User: The target is PTS transporter subunit EIIB from Enterococcus.

Target sequence: MDYAKLASDIILAVGKDNLIAAAHCATRLRLVLKDNTKVNQKALDENPNVKGTFKIDGQYQVIIGAGDVNFVYDELIKKLAFQSFQQTT

Starting nanobody binder, numbered sequentially: QVQLQESGGGLVQAGGSLRLSCKASGITYSDSDRTWYRQAPGKERELVALIWEAGGTVTVDSVKGRFTISRDNVQNTVYLEMNNLKPEDTAVYYCNALDYIRERSYWGQGTQVTVSS

Folding the sequences together gives this model.
Amino acid sequence: MDYAKLASDIILAVGKDNLIAAAHCATRLRLVLKDNTKVNQKALDENPNVKGTFKIDGQYQVIIGAGDVNFVYDELIKKLAFQSFQQTT
Amino acid sequence: QVQLQESGGGLVQAGGSLRLSCKASGITYSDSDRTWYRQAPGKERELVALIWEAGGTVTVDSVKGRFTISRDNVQNTVYLEMNNLKPEDTAVYYCNALDYIRERSYWGQGTQVTVSS
């Protein structure tokens, strides 16, 4: 599994400007979004490394799987931090 | 069996402060994310602040620097400290617990916050 690519695909599907915050549990990314209806659901449904999605009360959850979710989360946080530095310079 | 009870709302002058509380029973902090929402008349309910089960916090831009979410794990209580209140903060404030083990959320009854100019 290419964790960096999967993180990029998820950020693109949910929208960078739509993403308020992220965390993870044992198997899922937990994404806090401004608007869950703006998610490109088809892109996530067609991604072979996404095992499922779940929406509940302001969270959009992306099911990755145990172990793999940790690495995808780390890549996601890294990419968001890199993008912030580029915006200021 | 899960119960959330908000308290601490009221009438306050603009620039004032309030602290809301949300006491929970039937769930624990380690099994849930806790969130404050608010709903002004004629508007959709909106997220204000969240504390992850692991303790990290999120605050939306409109209240950033003015509102702080925190919790007391022993009392199973989540707080919303609201400072520099503005008339546009007037709303019913609801606490929510998202239980990721049961995969459902729970709501309190809401507490009214009214900020007069």

The structures and binding effects discussed here are computed predictions, not experimental findings.

In the first trial, is binding preserved, improved, or reduced following S32N/D33S?

Reply: Predicted to be roughly preserved, so the starting design stays. In CDR1, Ser33 keeps Asp33's hydrogen bond to target Gln59 but loses its salt bridge with target Arg30, suggesting that this charge pair is dispensable. Neither Ser32 nor Asn32 steadily touches the target.

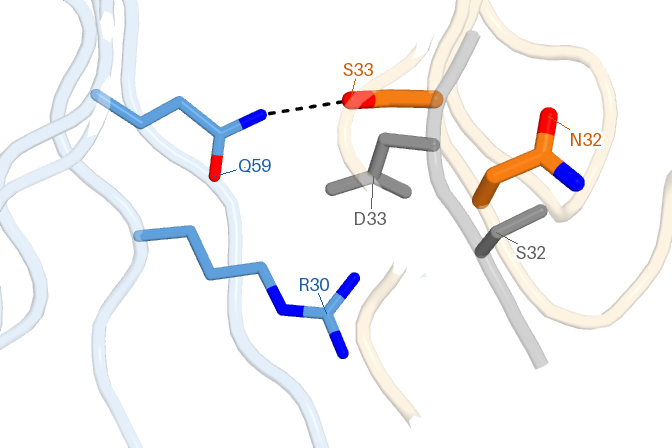
S32N/D33S near target Arg30 and Gln59, with old side chains gray, new ones orange and target residues blue. These views use one predicted model apiece and draw its polar contacts as dashes; the text follows the consensus of the predictions, so the two can differ.

User: Evaluate N96K: better binder, worse binder, or equivalent?

Reply: A far worse binder, by prediction, with no reliable placement on the target. Asn96 in CDR3 only grazes target Asp57. Despite that nearby acid, a long, charged lysine may be hard to accommodate.

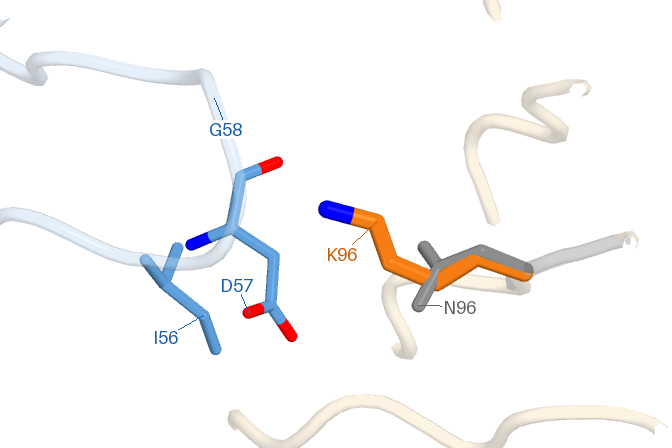
N96K overlaid on the earlier pose, near target Ile56, Asp57 and Gly58.

User: Is L50M/N96D an upgrade?

Reply: No, a large predicted downgrade, and the binding mode becomes uncertain. Leu50 in CDR2 lightly touches target Val32 and Gln59. Asp96 might repel target Asp57, but either substitution could be responsible.

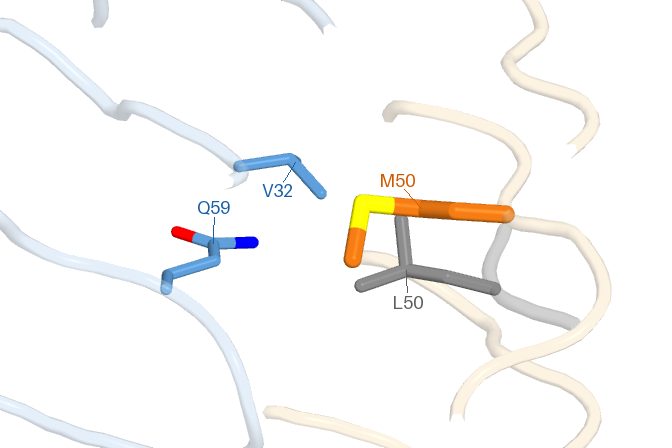
L50M near target Val32 and Gln59.

User: What does Y29V/E53D/R102K do to binding?

Reply: Predicted binding is about preserved, and the starting design remains. In CDR2, Glu53 hardly reaches target Arg30, whereas the shorter Asp53 forms a salt bridge with it. Binder positions 29 and 102 make no steady contact before or after.

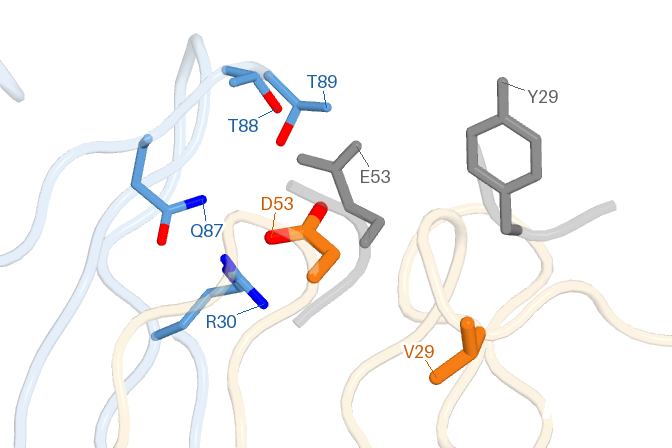
E53D and Y29V with target Arg30, Gln87, Thr88 and Thr89.

User: Is D33G/L98K/R104P better, worse, or equivalent?

Reply: Far worse in the prediction, with no dependable pose. It removes the binder's Asp33 side chain, puts a charge where Leu98 rests against target Ile56 and Gln59, and replaces Arg104, which brushes target Ile56, with proline. That could also constrain CDR3, but the effects cannot be separated.

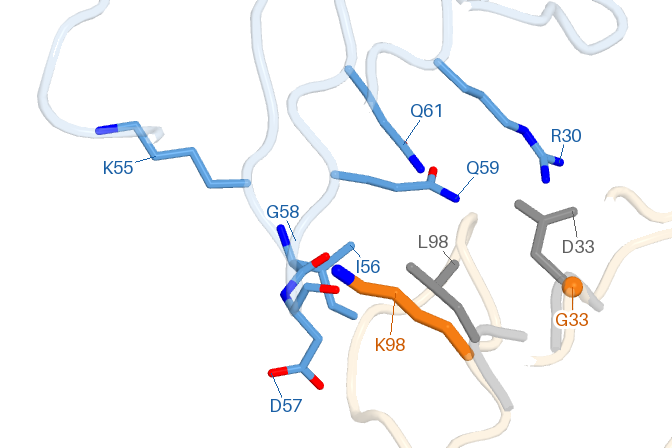
L98K and D33G overlaid on the earlier pose, near target Arg30, Ile56 and Gln59.

User: Is S32Y/I101R an upgrade?

Reply: Yes, a predicted upgrade, and it becomes the best design so far. Neither position steadily touches the target, before or after. The binder's Tyr100 gains packing against target Cys25, so the loops may settle differently, but the contacts do not clearly explain the gain.

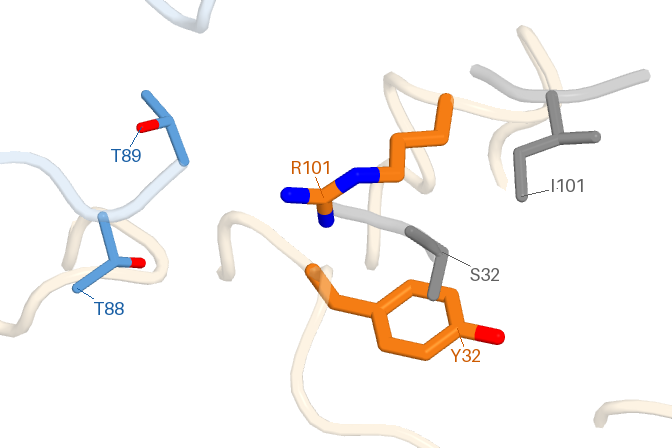
I101R and S32Y with target Thr88 and Thr89.

User: Is binding preserved, improved, or reduced following L98Q/E103Y/R104F?

Reply: Predicted to be reduced, so these are dropped. Gln98 keeps leucine's packing and adds a hydrogen bond to target Gln59. Tyr103 trades Glu103's salt bridge with target Arg28 for a hydrogen bond and packing, still touches target Phe54, and reaches target Ile56. Phe104 stays peripheral, while the binder's Ser105 loses its packing on that isoleucine. The added contacts may not repay the cost of making position 98 polar.

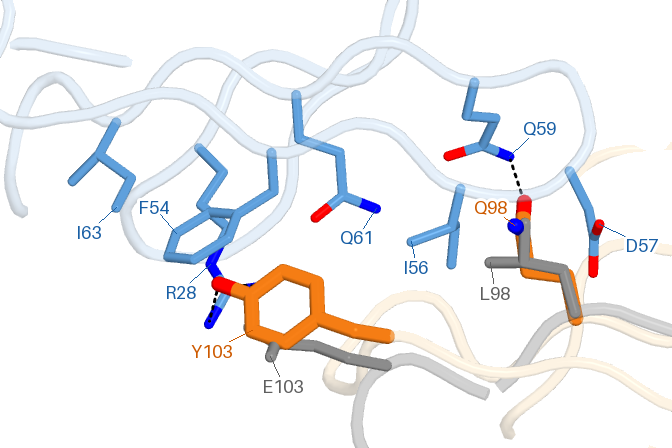
E103Y and L98Q near target Arg28, Phe54, Ile56 and Gln59.

User: Evaluate A54P/L98F/Y100W against the best design so far.

Reply: A far worse binder, as modelled, with no trustworthy pose. The binder's Ala54 has no steady contact, while Tyr100 lies against target Cys25 and Arg30. Proline could distort CDR2, or the larger rings at 98 and 100 could crowd the interface; this trial cannot say which.

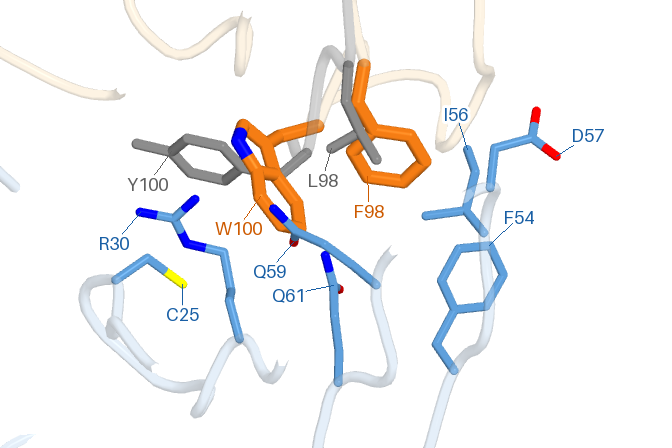
Y100W and L98F overlaid on the earlier pose, near target Cys25, Arg30, Ile56 and Gln59.

User: Is R101L an upgrade?

Reply: No, more of a predicted sidegrade, so Arg101 stays. Neither side chain holds a contact with the target, and the earlier gain apparently does not require a positive charge here.

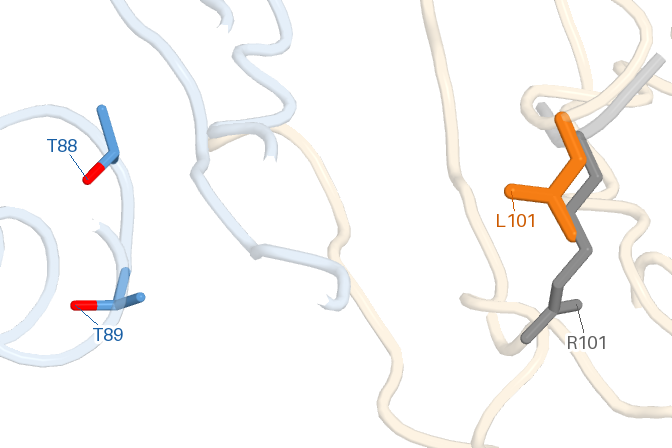
R101L with target Thr88 and Thr89.

User: How does binding fare following V58I/Y100Q?

Reply: Predicted binding is reduced, and the pair is dropped. Ile58 in CDR2 touches target Ala21 just as valine does. Gln100 stays against target Arg30 and hydrogen-bonds to target Gln61, but loses target Cys25; the binder's Ser105 also slips off target Ile56. Losing the broad aromatic face is a plausible cause, though it is not isolated.

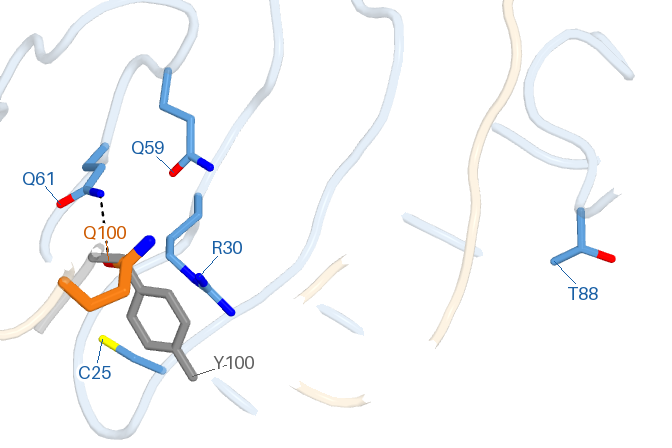
Y100Q near target Cys25, Arg30 and Gln61.

User: Evaluate R104M: better, worse, or equivalent?

Reply: About equivalent by prediction, so Arg104 stays. Both side chains merely skim target Ile56, which probably explains why removing the charge matters little.

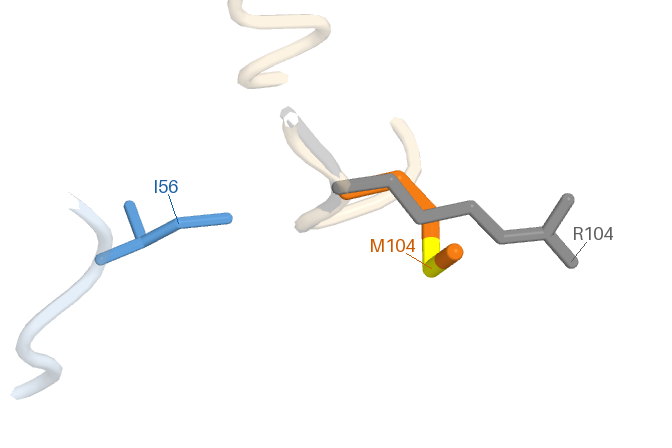
R104M beside target Ile56.

User: Is L50V/L98E an upgrade?

Reply: No, a steep predicted downgrade, without a reliable pose. Valine shortens the binder's Leu50, which just reaches target Val32. Glu98 would put a negative charge against the target's hydrophobic Ile56 and near its Asp57, making it the likelier culprit.

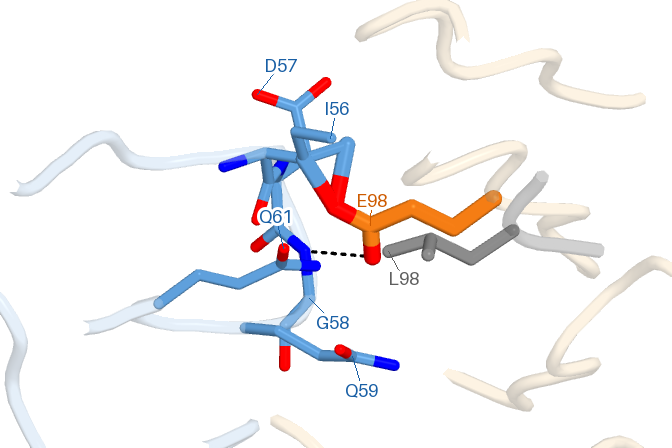
L98E near target Ile56, Asp57 and Gln59.

User: Is binding preserved, improved, or reduced following L98H?

Reply: Sharply reduced in the prediction, again with no convincing placement. This lone substitution shows that binder position 98 is sensitive. Every variant replacing Leu98 has fared worse, suggesting that the surface at target Ile56 and Gln59 suits a compact, nonpolar side chain better than a ring or polar group.

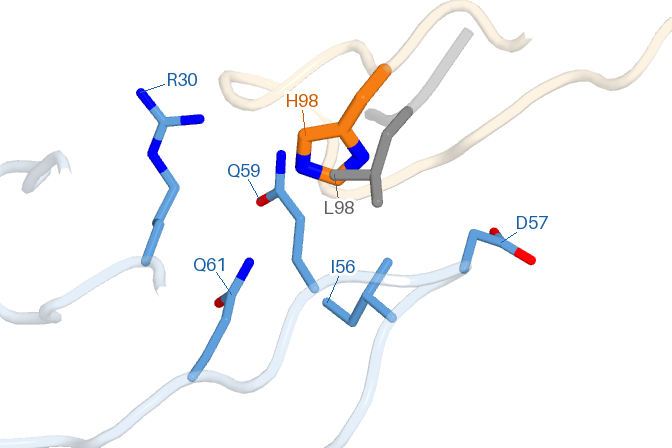
L98H near target Ile56, Asp57 and Gln59.

User: Is D33S alone better, worse, or equivalent?

Reply: Predicted to be roughly equivalent, so Asp33 stays. Serine again keeps the hydrogen bond to target Gln59, and the binder's Glu53 takes over the salt bridge with target Arg30, perhaps compensating. The binder's Trp52 loses packing on target Ala21 and Ala22, while Tyr100 gains a hydrogen bond to the backbone of target Thr89.

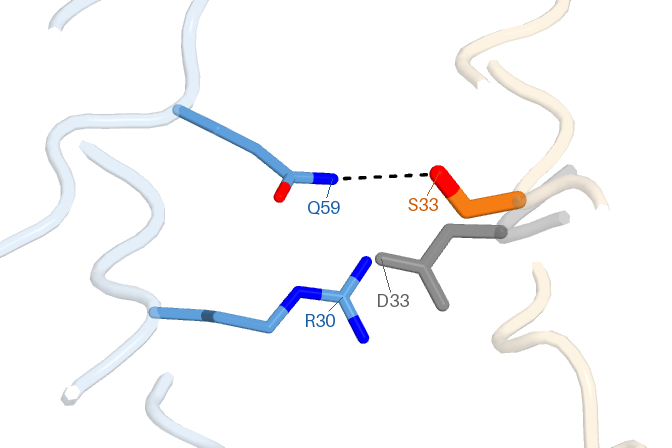
D33S near target Arg30 and Gln59.

User: Is E103M an upgrade?

Reply: Yes, a predicted upgrade, and it is carried forward. Met103 gives up the salt bridge with target Arg28, keeps touching target Phe54, and adds target Ile56 and Gln61. A flexible, nonpolar chain seems to suit this largely hydrophobic patch better than a charge. Tyr103 reached it too, but its companion substitutions obscure its effect.

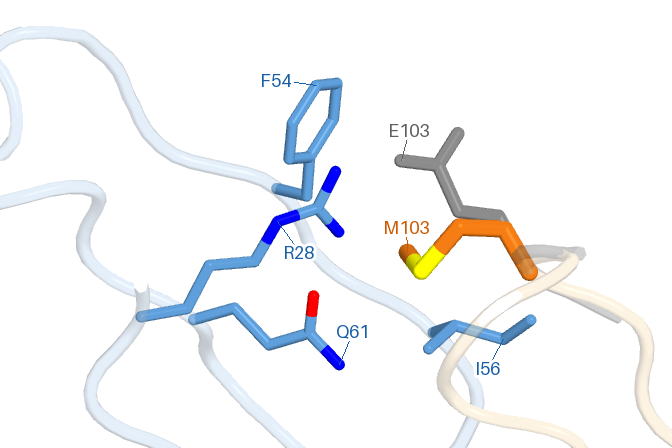
E103M with target Arg28, Phe54, Ile56 and Gln61.

User: Is binding preserved, improved, or reduced following E53D?

Reply: Predicted to be about preserved, so Glu53 stays. It has no steady contact here, whereas Asp53 forms a salt bridge with target Arg30, and the binder's Val60 gains contact with target Ile20. Such bridges may add little because charged groups must shed water to pair.

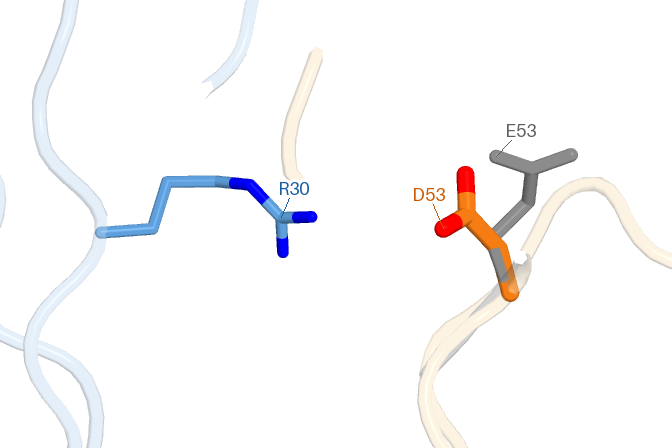
E53D beside target Arg30.

User: Evaluate V58H/N96L/Y100W: better binder, worse binder, or equivalent?

Reply: A better binder, by prediction, and it is kept. His58 extends valine's contact with target Ala21 to target Ile20. Uncharged Leu96 lightly touches target Asp57 and Gly58. Tyr100 by now packs only on target Arg30, while Trp100 also covers target Cys25 and hydrogen-bonds through its backbone to target Gln61. The binder's Leu50 settles against target Val32, although Ser105 loses a hydrogen bond to target Asp57.

Broader packing may explain the gain, but no single substitution can be credited. Tryptophan is evidently tolerated at 100, so its earlier setback more likely reflects A54P or L98F.

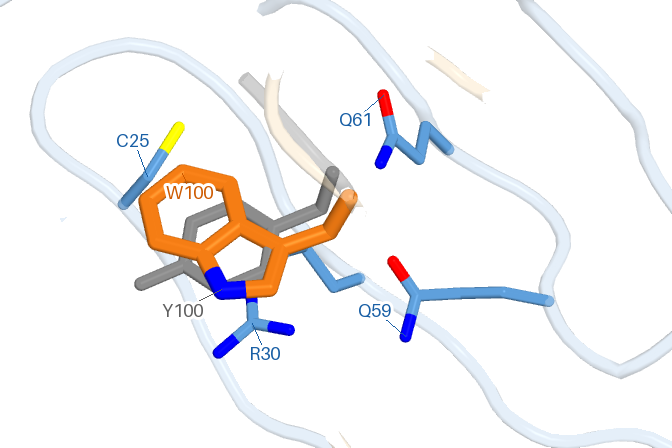
Y100W with target Cys25, Arg30, Gln59 and Gln61.

User: Which design is best overall?

Reply: This last one, carrying S32Y/V58H/N96L/Y100W/I101R/E103M. It is predicted to bind far better than the start, with a confidently modelled interface.

Final sequence: QVQLQESGGGLVQAGGSLRLSCKASGITYSDYDRTWYRQAPGKERELVALIWEAGGTHTVDSVKGRFTISRDNVQNTVYLEMNNLKPEDTAVYYCLALDWRRMRSYWGQGTQVTVSS

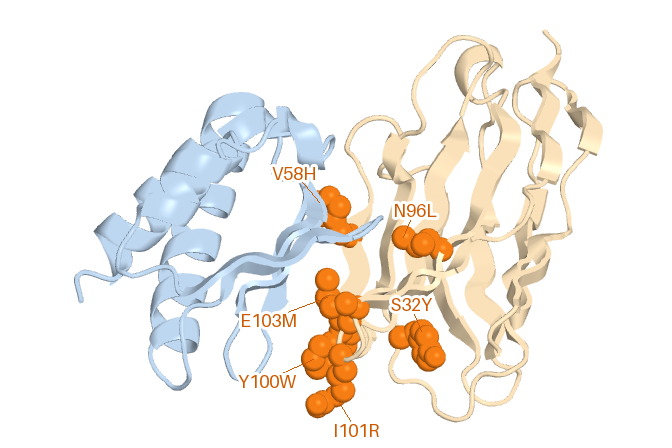
The final complex, with the target pale blue, the binder pale orange and changed side chains as orange spheres.

User: What does this target want from a binder?

Reply: The predictions favor close, largely nonpolar packing on its strands. In CDR3, that means leucine at 98 against target Ile56 and Gln59, methionine at 103 against target Phe54 and Ile56, and probably an aromatic at 100 over target Cys25 and Arg30.

The binder's Trp52, Leu50, His58 and framework Leu47 together cover target Ile20 through Ala23 and Val32, while Ser105 and framework Trp107 meet target Ile56 and Asp57. None of these is tested alone. At binder position 33, aspartate or serine can hydrogen-bond to target Gln59, and positions 101 and 104 tolerate charged or nonpolar side chains.

The predictions argue against replacing the binder's Leu98, putting a charge at 96, especially lysine, or counting on extra salt bridges with target Arg30 to improve binding.